User: How does this 84-residue minibinder sit on its target, a bacterial DUF4224 domain-containing protein?

Target: MTAIFELPLPSETLNPDEIVEITGAKTCDGQRSWLDTNRWKYHTNRAGRPIVGRMYARLKLAGIDASTLAPQGWTPDFSGIR

Starting design: SSEEIKRAFLQFLVAVTASPSPEEKKKAAKDFLNFLKKNGVKDYKKAAKELMEEVLEKLSPLSEETKKELFNMAMEVIEAVLNQ

This is the structural model for those sequences.
């Protein structure tokens, strides 16, 4: 078995077991708390379950700040704005 | 400016990779394409491909398969908006 995030998976979002593996929490509240603390981007469905993008998770676990998706050494210059 | 275009492109990539909402992905793509238009870019697809290639060059931890997946994900959304 390769790493769960390196498999060619059909789903665009992580399944519940994958969320438990990443967060270490079995409850939706625990999962969201971990994601918030670790600054992961996610959406929440009506049942309160966090929805995490699979490609986003791959980037995040590779150490890339997916909120900017700026790789090491490539940072947009926001200091000269306006 | 080049900085505004790069920022809009990165925001588009966040939406493509993180959002389950096709509407959110398309909105981010439209915002990015509007930045290209404002900056006089004529060939939107070519510009998007060049920006993606630049980003992927800096993402050394990702496999070539994963980089190709990201490229295809992003370009699929761009194509969808351009064909509307």
């Amino acid at each position: 078995m390769t790493a769960i995030f390196e498999l060619p998976l059909p789903s665009e979002t992580l399944n519940p077991d994958e969320i438990v593996e990443i967060t270490g929490a079995k409850t939706c509240d625990g999962q969201r708390s971990w994601l918030d603390t670790n600054r992961w981007k996610y959406h929440t469905n009506r049942a309160g379950r966090p929805i995490v993008g699979r490609m986003y998770a791959r980037l995040k676990l590779a150490g890339i700040d997916a909120s900017t998706l700026a790789p090491q050494g490539w940072t947009p210059d926001f200091s000269g704005i306006r | 400016s080049s900085e505004e275009i790069k920022r809009a492109f990165l925001q588009f990539l966040v939406a493509v990779t993180a959002s389950p909402s096709p509407e959110e992905k398309k909105k981010a793509a439209k915002d990015f394409l509007n930045f290209l238009k404002k900056n006089g870019v004529k060939d939107y697809k070519k510009a998007a491909k060049e920006l993606m290639e630049e980003v992927l060059e800096k993402l050394s931890p990702l496999s070539e398969e994963t980089k190709k997946e990201l490229f295809n994900m992003a370009m699929e959304v761009i194509e969808a908006v351009l064909n509307q």

Model: Binder helix 1 runs along the target's K41, M55, Y56, L69 and W74. The following loop and helix 2 reach target H43 and E12, helix 3 meets W74, and helix 4 covers M55 and R58. Nothing here has been made or tested; all structures and binding effects are predictions.

User: Would A to E at position 15, V to M at 16 and T to S at 17 be a step backward?

Model: No, a predicted step forward, and this becomes the parent sequence. In helix 1, S17 keeps threonine's contacts with target M55 and Y56 but loses the backbone hydrogen bond to Y56. Binder E15 grazes target K41, and M16 makes no steady contact. The binder also shifts, so no single mutation can take the credit.

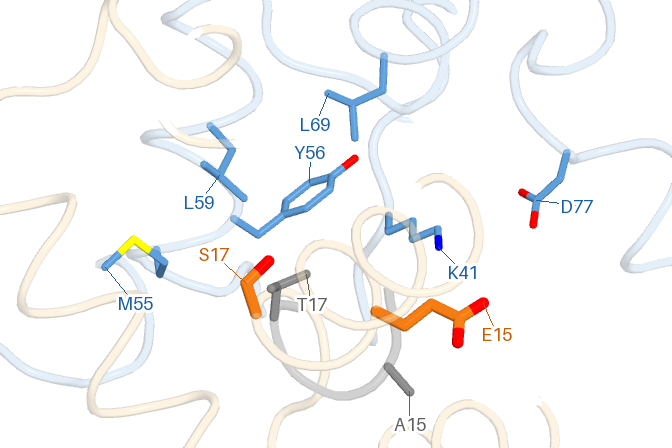
T to S at 17 and A to E at 15 near target K41, M55 and Y56, with old side chains gray, new ones orange and target residues blue. In every panel, a dashed line is a polar contact in that particular model; the description keeps to bonds found in a majority of the models.

User: Does R to F at position 7, L to Y at 10, P to E at 20 and P to L at 61 bind better or worse?

Model: Worse, by prediction, with no reliable placement on the target. In the parent sequence, R7 meets target A70 and W74, and L10 meets A66 and L69. Larger rings may fit poorly there, though both loop prolines change too.

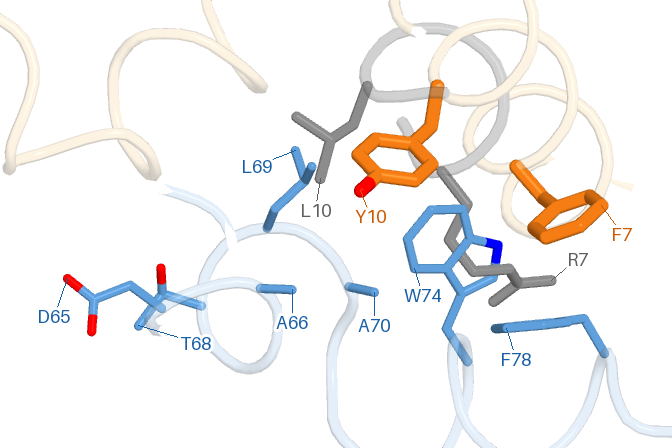
R to F at 7 and L to Y at 10 near target A66, L69 and W74.

User: Is complex formation favoured or disfavoured by E to R at position 24?

Model: Neither, in the model, so the parent sequence stays. This helix 2 residue goes from brushing target H43 to hydrogen bonding with it, while binder P20 loses H43. The changes may cancel.

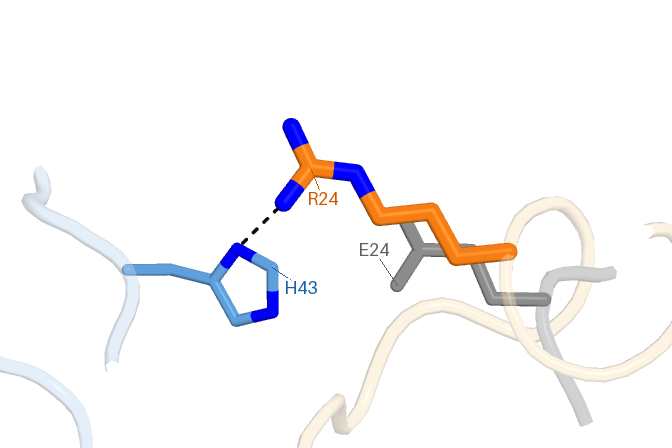
E to R at 24 beside target H43.

User: Would you keep V to I at position 14 or drop it?

Model: Keep it; predicted binding improves, making this the parent sequence. The helix 1 side chain retains target Y56 and now reaches D65. The extra carbon probably fills space that valine leaves empty.

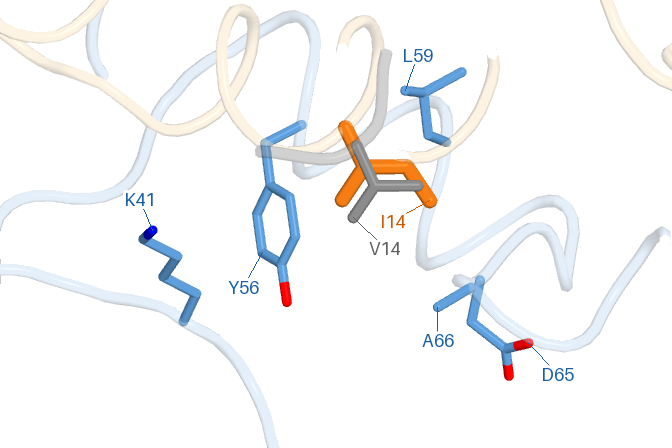
V to I at 14 near target Y56 and D65.

User: Might A to L at position 18, E to L at 24 and L to M at 62 bind more poorly?

Model: Yes, poorer binding is expected, so I14 remains the latest accepted change. Binder L18 still meets target K41 and Y56 but loses alanine's backbone hydrogen bond to H43, which L24 only skims. Loop residue M62 trades target I64 for R58. The binder shifts, obscuring the cause.

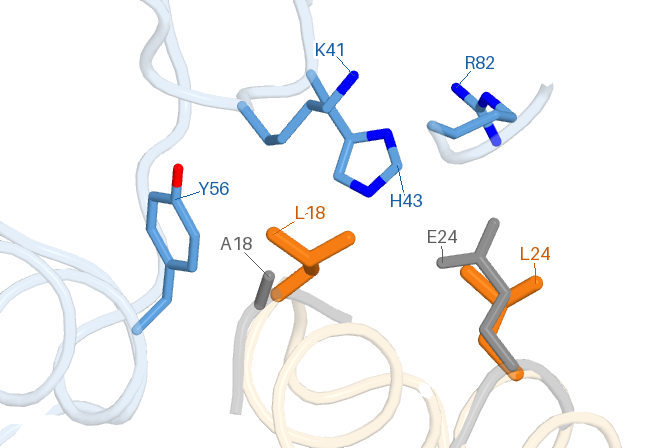
A to L at 18 and E to L at 24 near target K41, H43 and Y56.

User: Would I to Q at position 5, K to R at 6, P to V at 20 and M to A at 52 be a setback?

Model: No, a predicted advance, and all four enter the parent sequence. Binder V20 rests against target H43 as proline did, R6 still only grazes target L69, and positions 5 and 52 make no steady contact. Elsewhere, binder E24 and T66 gain hydrogen bonds to target H43 and R58, so the benefit may be indirect.

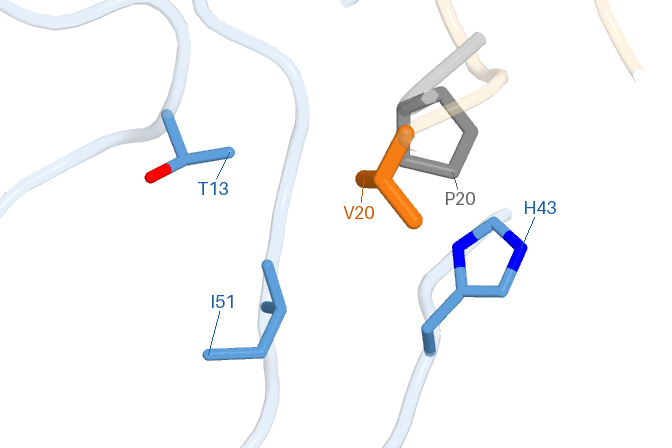
P to V at 20 near target T13, H43 and I51.

User: Should I expect better or worse binding from E to D at position 3, A to L at 18 and V to E at 20?

Model: Much worse, as modelled. The shorter binder D3 misses target P71. L18 and E20 keep their target neighbours, and L18 adds a backbone hydrogen bond to H43, but binder I14 loses target Y56 and both hydrogen bonds just gained disappear. Leucine may crowd its neighbours.

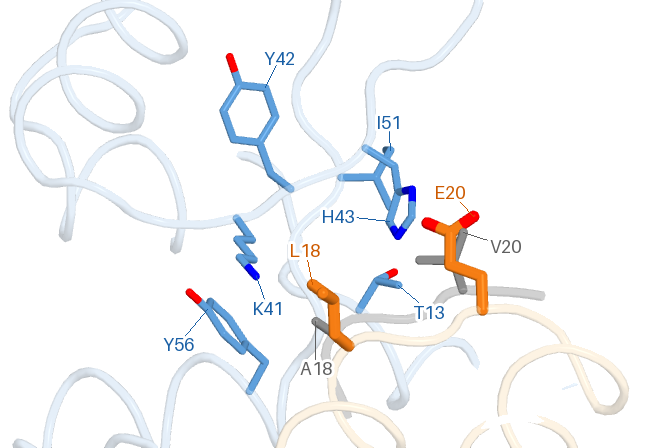
A to L at 18 and V to E at 20 near target K41, H43 and Y56.

User: Does L to V at position 70 favour or disfavour the complex?

Model: It is predicted to disfavour it. From helix 4, leucine spans target M55 and L59, whereas valine reaches only M55. This hydrophobic patch seems to need the longer side chain.

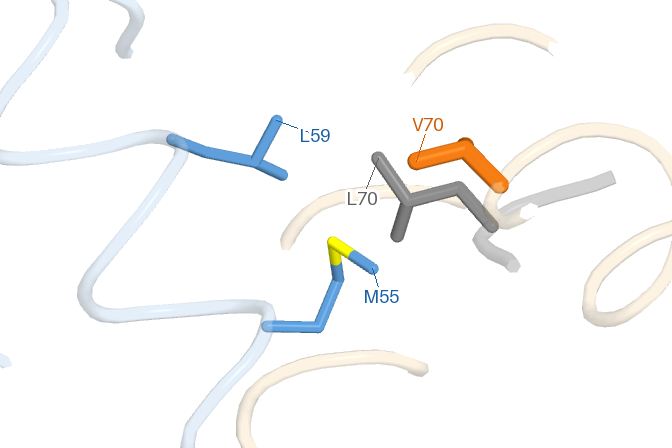
L to V at 70 beside target M55 and L59.

User: Keep or drop R to E at position 7, L to Q at 10, E to L at 15 and E to P at 69?

Model: Drop it; predicted binding suffers badly, and no convincing complex forms. Glutamine puts a polar group where binder L10 meets target A66 and L69, and proline could distort helix 4 beside target M55. Either might contribute.

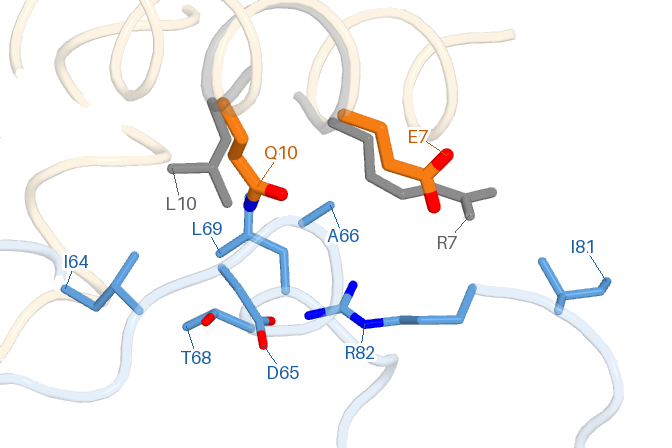
L to Q at 10 and R to E at 7 near target A66 and L69, with the variant laid onto the earlier pose.

User: Might L to F at position 62 weaken binding?

Model: Yes, far weaker binding is expected. Leucine in this loop sits against target L59 and I64, and phenylalanine adds R58 and A62. The extra contacts don't explain the loss; perhaps the rigid ring fits awkwardly.

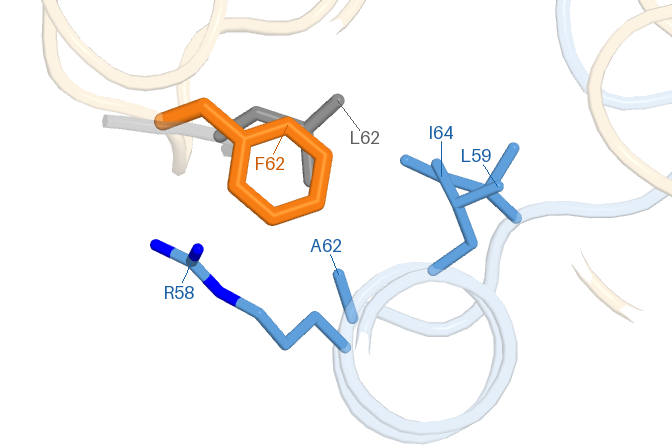
L to F at 62 among target R58, L59, A62 and I64.

User: Would E to A at position 3, L to I at 10, Q to A at 11 and L to F at 59 be a step backward?

Model: Yes, computed binding worsens. Binder A3 and A11 make no steady contact, and I10 only brushes target A66 and L69, where leucine sat firmly. Binder F59 keeps target I64. A looser helix 1 is a plausible cause.

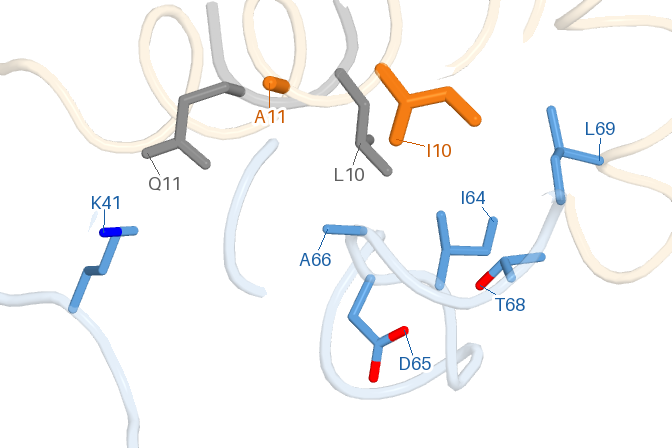
L to I at 10 and Q to A at 11 near target K41, A66 and L69.

User: I'm considering ordering S to K at position 17, P to L at 61 and T to E at 66. Better or worse than the parent sequence?

Model: Far worse in the prediction, which finds no dependable pose. Lysine brings length and charge where binder S17 nestles against target M55 and Y56, and the threonine that hydrogen bonds to target R58 is gone. Their effects can't be separated.

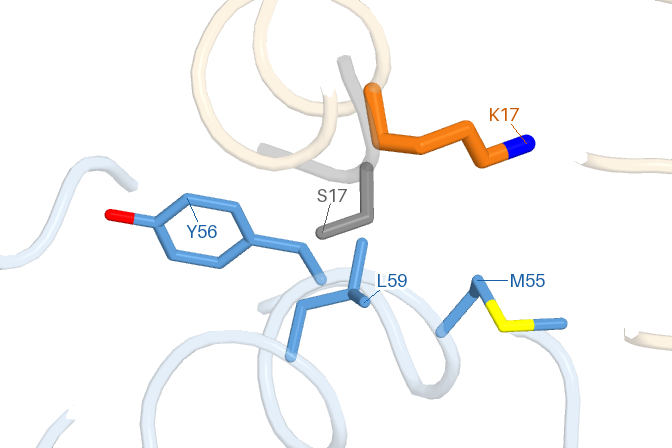
S to K at 17 near target M55, Y56 and L59.

User: Is the complex favoured by E to I at position 3, S to T at 19 and T to Y at 66?

Model: It is strongly disfavoured in the model. Binder Y66 swaps threonine's hydrogen bond to target R58 for one to the M55 backbone. I3 moves from target P71 to L69, and T19 loses a light touch on H43. Binder L62 also loses target L59, possibly crowded out by the tyrosine.

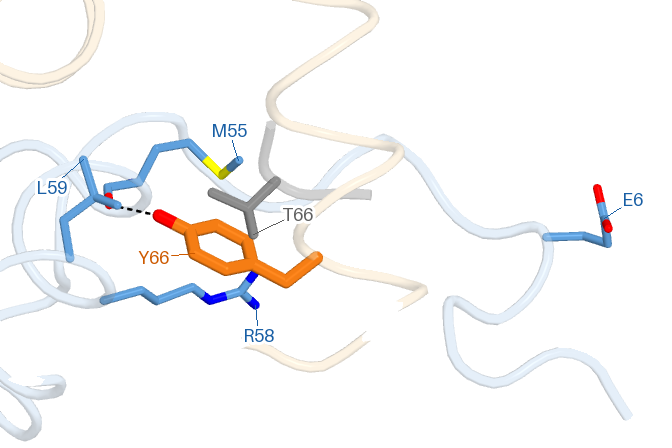
T to Y at 66 near target M55, R58 and L59.

User: Would you keep E to K at position 69?

Model: Either way; predicted binding hardly shifts, and the parent sequence stands. Both side chains lie against target M55 from helix 4, suggesting that their carbon stems matter more than their charge.

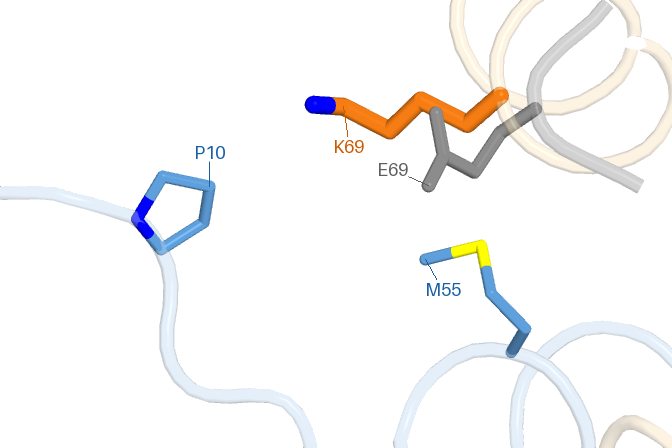
E to K at 69 near target P10 and M55.

User: Might I to V at position 14, E to A at 15 and S to D at 63 bind more poorly?

Model: Yes, much poorer binding is expected. Binder V14 trades target D65 for A66, A15 no longer grazes K41, and D63 makes no steady contact. The binder shifts, and helix 3 loses target L69. Undoing the helpful isoleucine probably contributes.

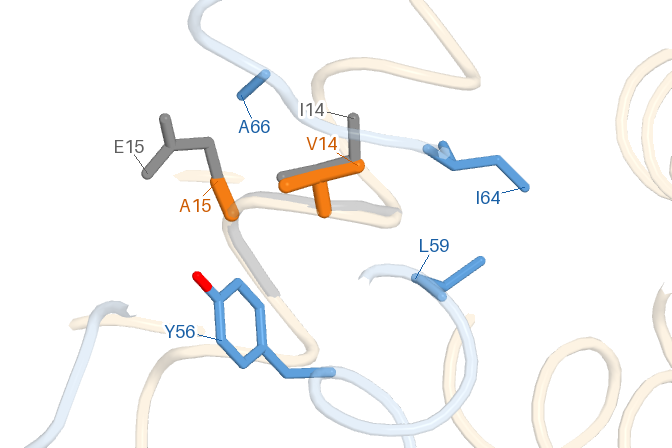
I to V at 14 and E to A at 15 near target Y56 and A66, with the old binder laid onto the new pose.

User: Would E to Y at position 15 set the binder back?

Model: Yes, sharply, by prediction. Instead of grazing target K41, tyrosine engages the tail at P76, D77, F78 and I81, hydrogen bonding to the D77 backbone. Meanwhile binder E24 and T66 lose their hydrogen bonds to target H43 and R58. Catching the tail may come at the main interface's expense.

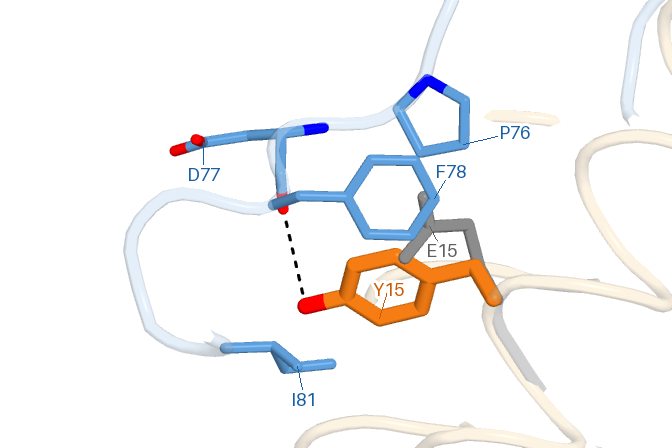
E to Y at 15 with target P76, D77, F78 and I81, the old binder laid onto the new pose.

User: Is binding better or worse with E to S at position 3, L to N at 10 and A to M at 18?

Model: Predicted binding drops steeply, with no trustworthy pose. Binder position 10 again turns polar, and a long methionine replaces the alanine tucked against target K41 and Y56. Either could spoil the fit of helix 1.

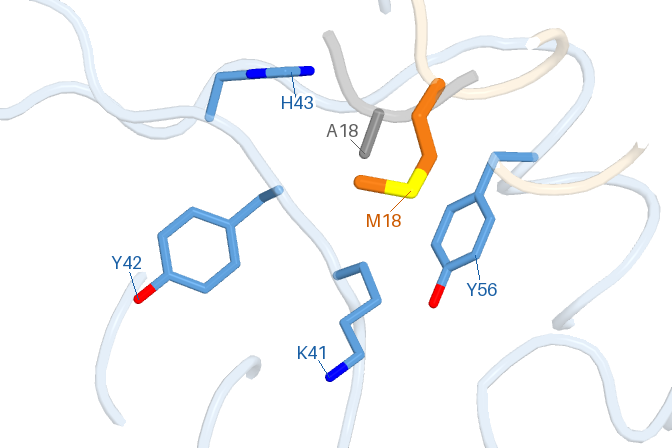
A to M at 18 near target K41, H43 and Y56.

User: Does E to Q at position 65 favour or disfavour complex formation?

Model: Neither, as computed, and it isn't carried forward. Neither side chain steadily touches the target from helix 4. Binder E69 gains a salt bridge to target R58, without evident benefit.

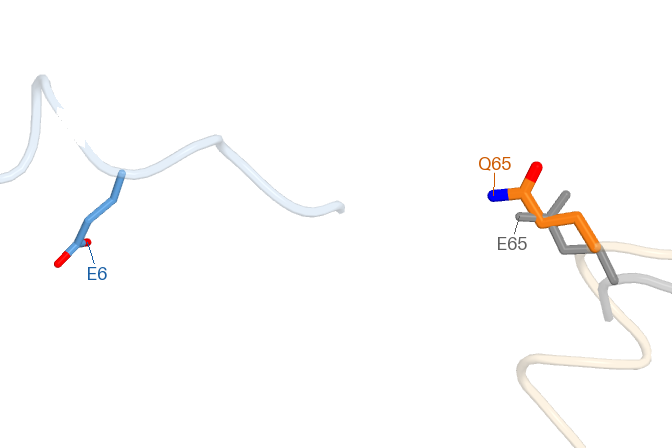
E to Q at 65 near target E6.

User: Would you keep or drop L to E at position 10, I to V at 14 and V to R at 20?

Model: Drop it; predicted binding falls heavily and the pose becomes uncertain. The mutations put a charge against nonpolar target A66 and L69, shorten the side chain beside Y56, and place arginine by H43. The blame could be shared.

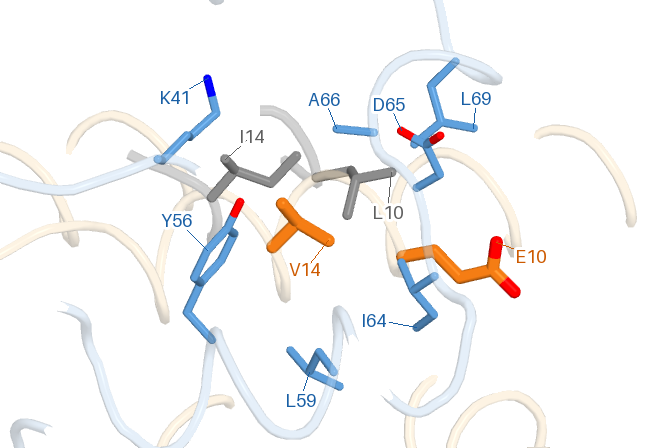
I to V at 14 and L to E at 10 near target Y56, A66 and L69.

User: Which design is best overall?

Model: The parent sequence from trial 6, which also carries the mutations of trials 1 and 4. Its predicted binding is far better than the starting design's, with a confidently modelled interface.

Final design: SSEEQRRAFLQFLIEMSASVSPEEKKKAAKDFLNFLKKNGVKDYKKAAKELAEEVLEKLSPLSEETKKELFNMAMEVIEAVLNQ

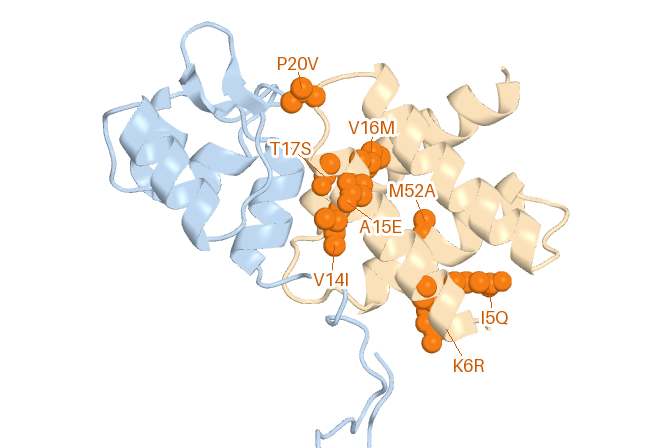
The final complex, target pale blue and binder pale orange, with side chains that differ from the start as orange spheres.

User: What does this target want from a binder?

Model: The predictions favour aliphatic side chains of the right size. The clearest evidence is for binder I14 against target Y56 and D65, L70 across target M55 and L59, and L62 against target L59 and I64. Binder L10 on target A66 and L69, small residues at 17 and 18 beside target Y56, and T66 at target R58 also look worth preserving, though they only change alongside other mutations.

At the edges, binder V20 and E24 meet target H43, and K25 pairs with target E12. Binder positions 24, 65 and 69 tolerate a change of charge. The predictions argue against aromatic rings at binder positions 15 and 62, valine in place of L70 or I14 and, less certainly, polar residues at 10 or bulk at 17, 18 and 66. Added contacts alone don't ensure better predicted binding.